User: The target is a bacterial DUF7668 domain-containing protein: MDLELSTFIPIIKEMVYHISIDDYASIERKGQNGDILVEDLAYVIHLYPYTIIPLPDEAFDLAESYFIEEKKSLDVYIPFWTKEEGRSDLMLALSCYINDGAEEVIIYDVYIP

The starting design is an antibody Fv: VH: QVQLQESGPGLVKPSETLSLTCTVSGFSVSYNHWHWVRQAPGKGLEWLGVILNPDIIRYNTPFTSRLTISVDTSKNQFSLKLSSVTAADTAVYYCARSQSFYFDHWGQGTLVTVSS VL: EIVLTQSPDFQSVTPKEKVTITCRASQSVIRFLHWYQQKPDQSPKLLIKHAPILVSGIPSRFSGSGSGTDFTLTINSLEAEDAATYYCQQMLSIPATFGQGTKLEIK

Folding the sequences together gives this model.
């Protein structure tokens, strides 16, 4: 059964909202940092010279998603948005899946293509 | 624990295609970004390319005409093919995983010698 | 392409001394500059990430500093096991690039 991006949009928006207000404690509490130490994630994002803002609805028109049958997960690649740039070059790589009936989103990387 | 292991022929004839496979264990090749890096004997590290997602693969400029990188998610592997090799392509070839702009895991490396 | 230039290329050092290796980038990499140690016949080993962040399990005698274009790796009391080649690396801009390497030998 394939997963759809629309299922995860509310969680992704909330996750980026927490990042935008520097609330990495919520990211860690929800396990959204995955295998990345939450301090490392915060440090990398803080090094980026522009101000991360919450994702506007149009941000999801730019997302690329791929269903991974072997993992039963949806891999999502979406730009951050910043006050200075609008759509940023800085990207989130996410894994989205259903675990015991609950939607979960894990950050696997932050990068520039 | 994540482990990467390169495999392939250690000897390749000039003008032929060098072909290597990186087998990933302890982690899915579907996540993160997977790279090839090489090191000629006594020389420094040279980045060859990366898989960023299923549709986007980047190659270092000198290799764009000769290099192909691919992934096989069912085998948890990614591969390198370098065509039309010369002695200048003799090197230890490493596969690597990147995280947040750095390489956090490396294979042990495999020496490929190009010789007639 | 961002070129990384290390200095020195080679240094012969006495145990217990302080060693400083520099890396200069051709354009700013902010603090996205990383350091690796490579011993003969081994793969590179990450020491320092994002300029000053020491990787878990790496001895505290290693430290990094810098931002923009000028970066430093410091070994504050050299041990014999630190004889190796050291590389800086960036991937803020693809292609990823490495410095040419600095080889440290023990006197």
């Amino acid at each position: 059964m394939d997963l759809e991006l629309s299922t995860f949009i509310p969680i992704i928006k909330e996750m980026v909202y927490h990042i935008s207000i520097d609330d990495y404690a919520s990211i860690e509490r929800k396990g959204q940092n995955g295998d990345i130490l939450v301090e490392d994630l915060a440090y990398v994002i803080h090094l980026y010279p522009y101000t991360i803002i919450p994702l506007p609805d149009e941000a999801f028109d730019l997302a690329e998603s791929y269903f991974i049958e072997e993992k039963k997960s949806l891999d999502v690649y979406i730009p951050f948005w910043t006050k200075e740039e609008g759509r940023s070059d800085l990207m989130l790589a996410l894994s989205c899946y259903i675990n015991d009936g609950a939607e979960e989103v894990i950050i696997y990387d932050v990068y520039i293509p | 624990q994540v482990q990467l292991q390169e495999s392939g022929p250690g000897l390749v004839k000039p003008s032929e295609t060098l072909s290597l496979t990186c087998t990933v264990s302890g982690f899915s090749v579907s996540y993160n970004h997977w790279h090839w890096v090489r090191q000629a004997p006594g020389k420094g590290l040279e980045w060859l390319g990366v898989i960023l997602n299923p549709d986007i693969i980047r190659y270092n400029t000198p290799f764009t005409s000769r290099l192909t990188i691919s992934v096989d998610t069912s085998k948890n592997q990614f591969s390198l093919k370098l065509s039309s090799v010369t002695a200048a392509d003799t090197a230890v070839y490493y596969c690597a995983r990147s995280q947040s702009f750095y390489f956090d895991h490396w294979g042990q490396g495999t020496l490929v010698t190009v010789s007639s | 392409e961002i070129v990384l230039t290390q200095s020195p290329d080679f240094q012969s050092v006495t145990p217990k001394e302080k060693v400083t290796i520099t890396c200069r980038a051709s354009q700013s990499v902010i603090r996205f500059l990383h350091w690796y140690q490579q011993k003969p016949d081994q793969s590179p080993k990450l020491l320092i990430k994002h300029a000053p962040i020491l990787v878990s399990g790496i001895p505290s005698r290693f430290s990094g500093s810098g931002s923009g274009t000028d970066f430093t790796l410091t070994i504050n009391s050299l041990e014999a096991e630190d004889a190796a080649t050291y590389y800086c690396q960036q991937m803020l801009s693809i292609p990823a690039t490495f410095g040419q390497g600095t080889k440290l030998e023990i006197k």

How does it sit on the target?

Model: The structures and outcomes here all come from computational prediction, with nothing measured in an assay. Numbering runs sequentially along each chain.

VH lies across the target's strands. Its His33 hydrogen-bonds to target Asp109, its CDR-H2 gathers around target Tyr66, and its Phe101 nestles against target Val44, Val110, Tyr111 and Ile112. VL covers the target's helical Tyr43, Val44 and Leu47, and VL Lys49 forms a salt bridge with target Asp40.

User: What happens in the first trial, VH Ser98 to Thr with VL Arg31 to Tyr?

Model: Computed binding goes down sharply, so the start remains the incumbent, the best design so far. VH Ser98 in CDR-H3 only grazes target Asp109, while VL Arg31 in CDR-L1 rests on target Leu47. The variant has no reliable pose, and neither mutation can be blamed alone.

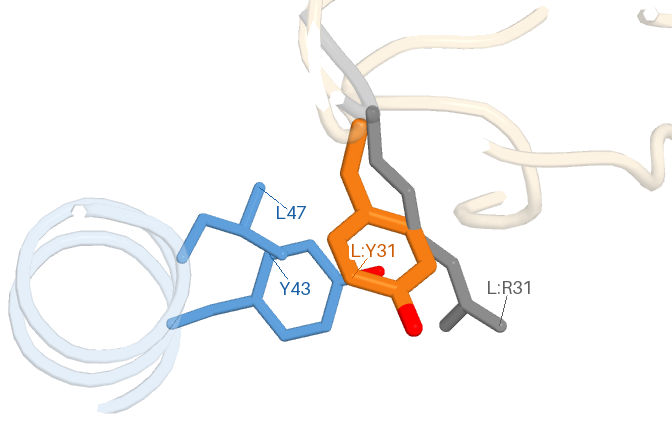
VL Arg31 to Tyr is overlaid on the earlier pose, with the old side chain gray, the new one orange, and target Tyr43 and Leu47 blue. In every panel, a dashed line is a polar contact in that particular model; the discussion ignores those that don't recur across predictions.

User: And VH Ser28 to Asn?

Model: This is predicted to impair binding greatly. The CDR-H1 serine lies against target Lys71. The larger amide may fit poorly, but the variant cannot be placed with confidence, leaving the cause unclear.

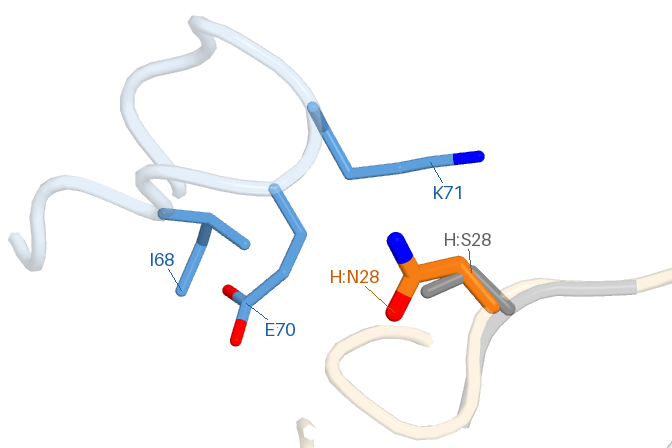
VH Ser28 to Asn is overlaid on the earlier pose near target Ile68, Glu70 and Lys71.

User: What about VL Arg31 to Gly with VL Ile53 to Val?

Model: The pair is predicted to improve binding and becomes the incumbent. Glycine gives up most of arginine's contact with target Leu47, while valine in CDR-L2 stays against target Tyr43. VL His50 trades its backbone hydrogen bond to Tyr43 for packing on Leu47, and VH Phe101 reaches target Leu90. Smaller side chains may let the interface resettle, though their separate effects are unknown.

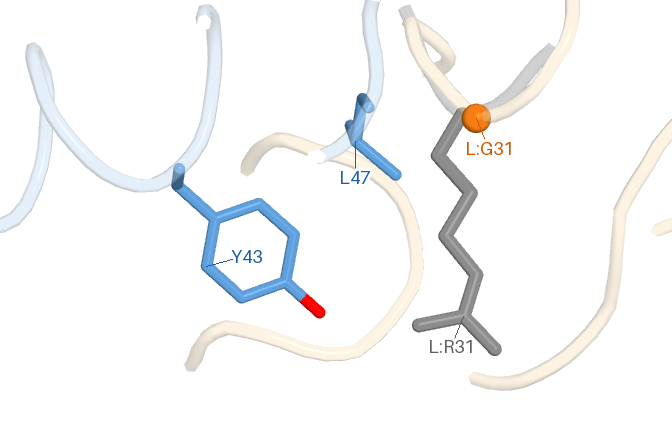
VL Arg31 to Gly is shown with target Tyr43 and Leu47.

User: How does VH Arg58 to Leu fare?

Model: It is a far poorer predicted binder, with no dependable pose. This CDR-H2 arginine merely brushes target Pro113, so direct contacts do not explain the loss.

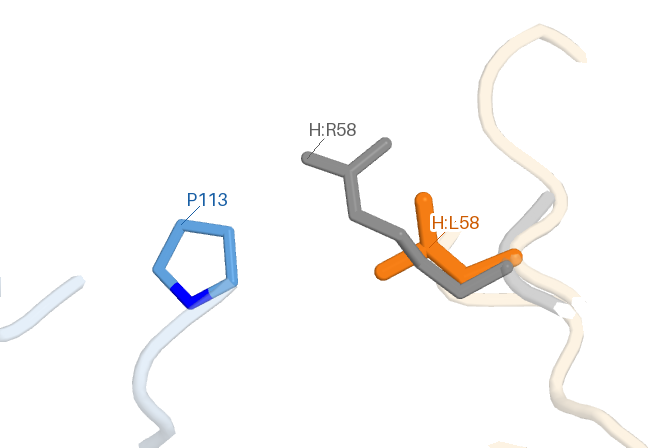
VH Arg58 to Leu is overlaid on the earlier pose beside target Pro113.

User: And VH Ser28 to His with VH His33 to Phe?

Model: Computed binding goes down. Position 28 loses its faint contact with target Lys71. Phenylalanine at 33, also in CDR-H1, still meets target Asp109 and Tyr111 but cannot hydrogen-bond to the carboxylate. That is a plausible cost, although either mutation could be responsible.

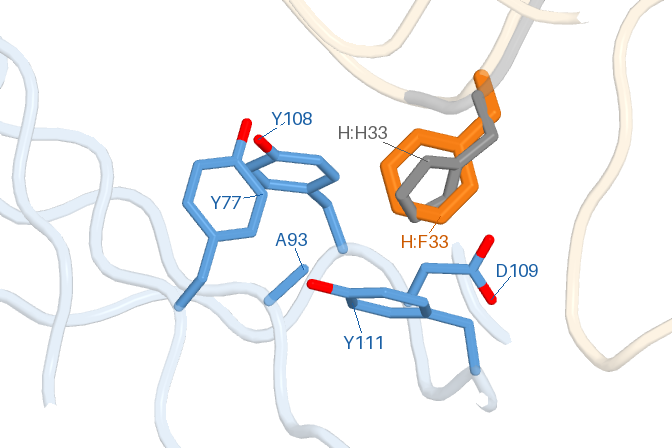
VH His33 to Phe appears among target Tyr77, Ala93, Tyr108, Asp109 and Tyr111.

User: What do VH Asn53 to Ser and VH Ser98 to Asp do together?

Model: They are predicted to impair binding severely, and the pose becomes uncertain. Asn53 in CDR-H2 hydrogen-bonds to target Glu64 and touches target Tyr66 and Tyr77. Serine may fall short of those partners, and the new aspartate may repel target Asp109.

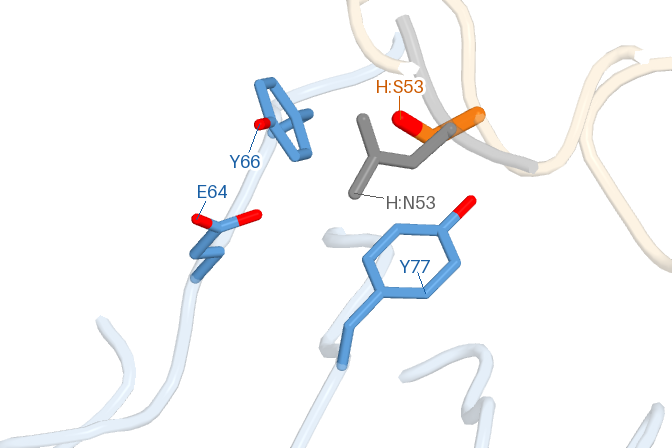
VH Asn53 to Ser is overlaid on the earlier pose with target Glu64, Tyr66 and Tyr77.

User: And VH Asp55 to Gln with VH Phe101 to Ile?

Model: Computed binding falls steeply, with no trustworthy pose. In the incumbent, Asp55 hydrogen-bonds to target Tyr66, and Phe101 in CDR-H3 spans target Val44, Leu90, Tyr111 and Ile112. Isoleucine may cover that hydrophobic patch less well than a ring, but this trial does not isolate it.

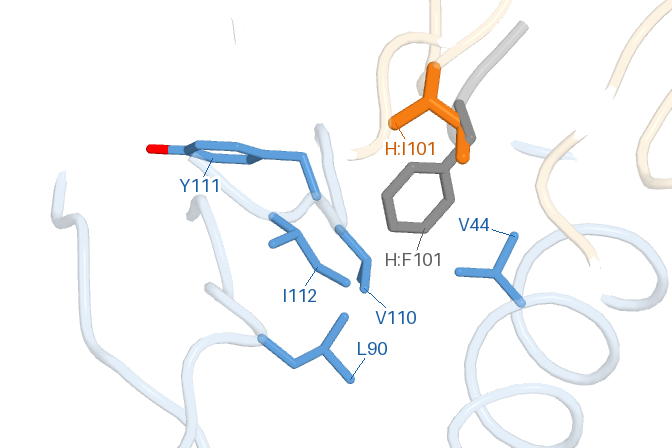
VH Phe101 to Ile is shown among target Val44, Leu90, Val110, Tyr111 and Ile112.

User: What about VH Ser98 to Met alone?

Model: It makes a much poorer predicted binder. Both side chains only skim target Asp109, so contacts give no explanation. Every replacement tried here is larger than serine, hinting that the loop has little spare room.

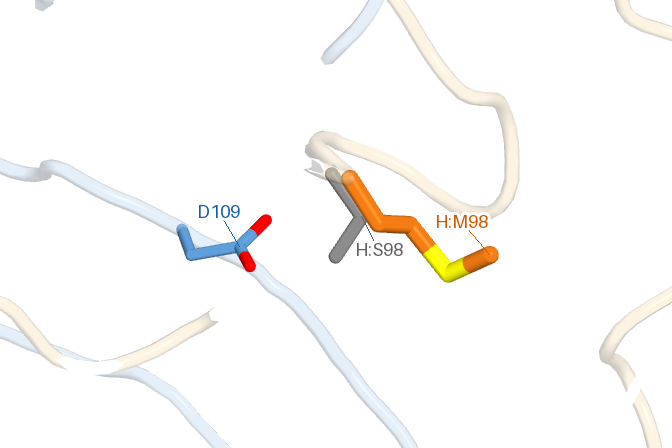
VH Ser98 to Met appears beside target Asp109.

User: And VH Tyr31 to Ser?

Model: Computed binding goes up greatly, and the mutation joins the incumbent. The CDR-H1 tyrosine leans on target Lys71, Ser95 and Tyr108. Serine keeps the Tyr108 contact and hydrogen-bonds to target Lys71 and Asp75, with a further backbone bond to Asp75. Its small size probably lets the loop approach these charged partners.

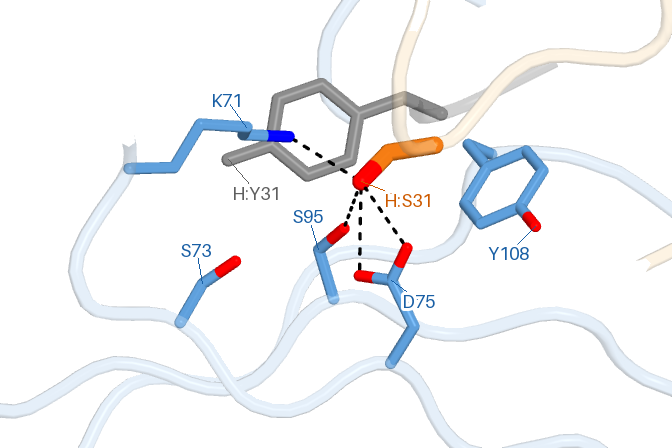
VH Tyr31 to Ser is shown with target Lys71, Ser73, Asp75, Ser95 and Tyr108.

User: How does VH Arg58 to Tyr compare?

Model: It is predicted to impair binding. Contact with target Pro113 stays marginal, but its neighbors change. VH Asn53 switches its hydrogen bond from target Glu64 to Tyr77, VH Asp55 loses its bond to target Tyr66, and VH Leu52 leaves Pro113. Given the leucine result too, arginine may help position CDR-H2.

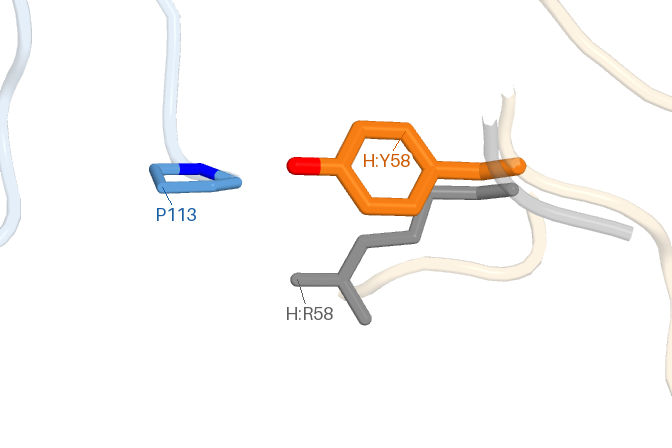
VH Arg58 to Tyr appears beside target Pro113.

User: And VH Ser31 to Asn with VH Leu52 to Glu?

Model: The result is a poorer predicted binder. Asparagine hydrogen-bonds to target Ser95 but forfeits serine's bonds to target Lys71 and Asp75, and VH His33 slips off target Tyr108. Glutamate retains leucine's packing against target Tyr111 and Pro113 and adds a hydrogen bond to Tyr111. The lost bonds, or the cost of partly burying a charge, may outweigh the gains.

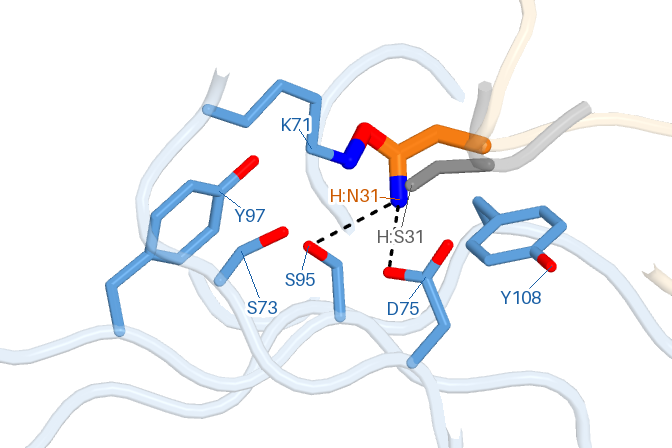
VH Ser31 to Asn is shown near target Lys71, Asp75, Ser95 and Tyr108.

User: What about VH His33 to Trp?

Model: Computed binding drops a long way. Tryptophan preserves the hydrogen bond to target Asp109 but loses target Tyr108. Although VH Leu52 gains target Tyr77, VH Ser28 and Ser30 leave target Lys71 and Ile68, and VH Ser31 loses its backbone bond to target Asp75. The bigger ring seems to displace CDR-H1.

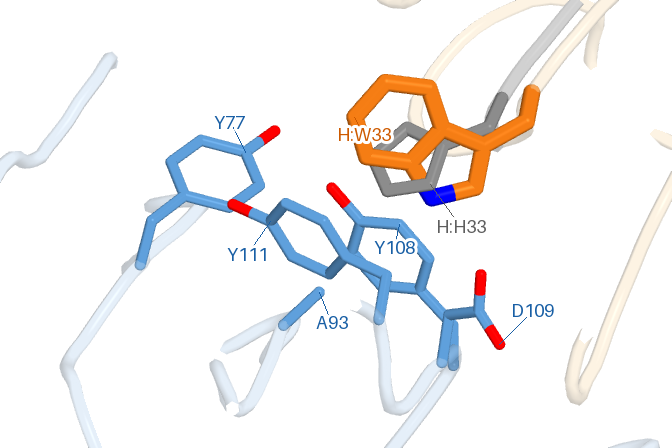
VH His33 to Trp appears among target Tyr77, Ala93, Tyr108, Asp109 and Tyr111.

User: And VH Ser100 to Leu?

Model: This is a better predicted binder and the new incumbent. Leucine in CDR-H3 keeps serine's backbone hydrogen bond to target Asp109 and adds packing against target Ile36, Asp40, Val44 and Val110, apparently filling a largely hydrophobic space. VH Gln99 gains a hydrogen bond to target Asp35 and VH Phe101 meets Val110, while VH Tyr102 loses Asp40 and VL Phe32 loses Val44.

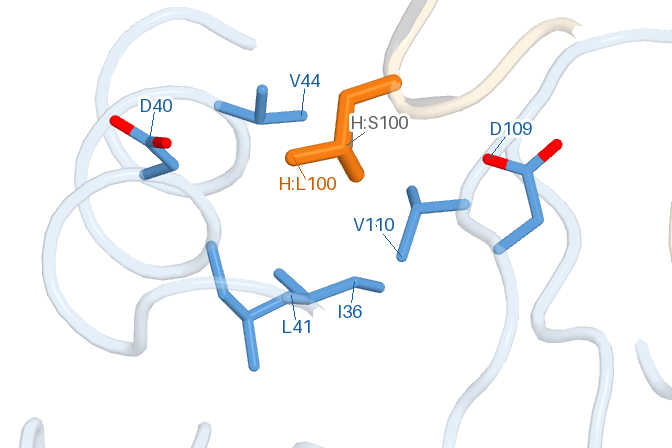
VH Ser100 to Leu is shown with target Ile36, Asp40, Leu41, Val44, Asp109 and Val110.

User: What do VH Asp55 to Ile and VL Phe32 to Leu do?

Model: Computed binding is about level, so the incumbent stays. Isoleucine rests on target Tyr66 without aspartate's hydrogen bond, and leucine maintains phenylalanine's contact with target Leu47. VH Pro54 gains target Tyr77 as VL His50 loses Leu47. Both sites may be tolerant, or the effects may cancel.

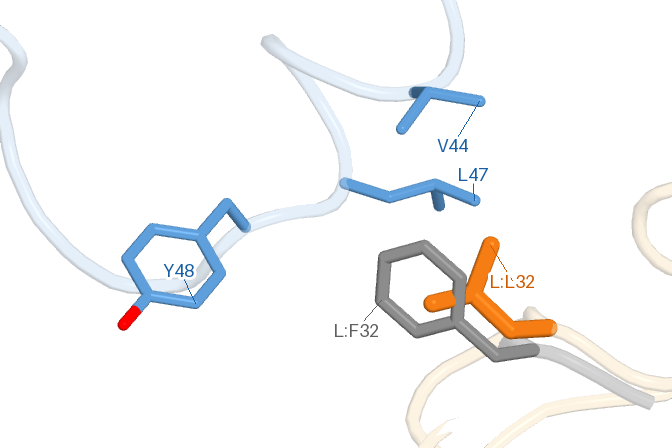
VL Phe32 to Leu appears beside target Val44, Leu47 and Tyr48.

User: And VH Leu52 to Phe?

Model: Predicted binding is essentially unchanged, and leucine stays. Either side chain covers target Tyr111 and Pro113, so the ring seems to add little. The variant also puts VH Asp55 near the like-charged target Glu64.

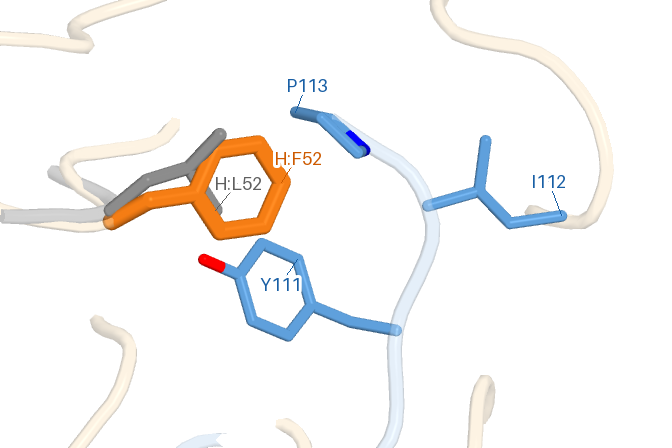
VH Leu52 to Phe is shown with target Tyr111, Ile112 and Pro113.

User: Which design is best overall?

Model: The incumbent, carrying VH Tyr31 to Ser, VH Ser100 to Leu, VL Arg31 to Gly and VL Ile53 to Val, is a far better predicted binder than the start, with a confidently modelled interface. Its sequence is: VH: QVQLQESGPGLVKPSETLSLTCTVSGFSVSSNHWHWVRQAPGKGLEWLGVILNPDIIRYNTPFTSRLTISVDTSKNQFSLKLSSVTAADTAVYYCARSQLFYFDHWGQGTLVTVSS VL: EIVLTQSPDFQSVTPKEKVTITCRASQSVIGFLHWYQQKPDQSPKLLIKHAPVLVSGIPSRFSGSGSGTDFTLTINSLEAEDAATYYCQQMLSIPATFGQGTKLEIK

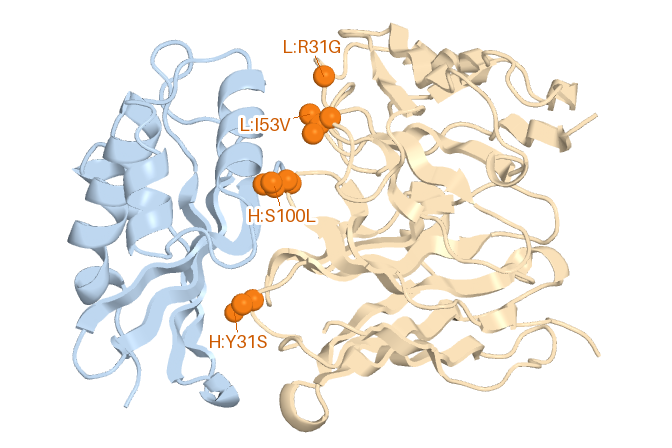
The final complex shows the target in pale blue, the binder in pale orange, and side chains that differ from the start as orange spheres.

User: What does this target want from a binder?

Model: The predictions favor compact hydrogen-bonding side chains against the target's strands: VH Ser31 for target Lys71 and Asp75, VH His33 for target Asp109, and possibly VH Asn53 for target Glu64. Around target Val44 and Val110 they favor hydrophobic bulk, from VH Leu100 and probably VH Phe101. Beside target Tyr43 and Leu47, the smaller VL Gly31 and Val53 are preferred as a pair.

They also favor keeping VH Ser28, Ser98 and Arg58 despite their sparse contacts, and avoiding oversized rings in CDR-H1, namely tyrosine at VH 31 and tryptophan at VH 33.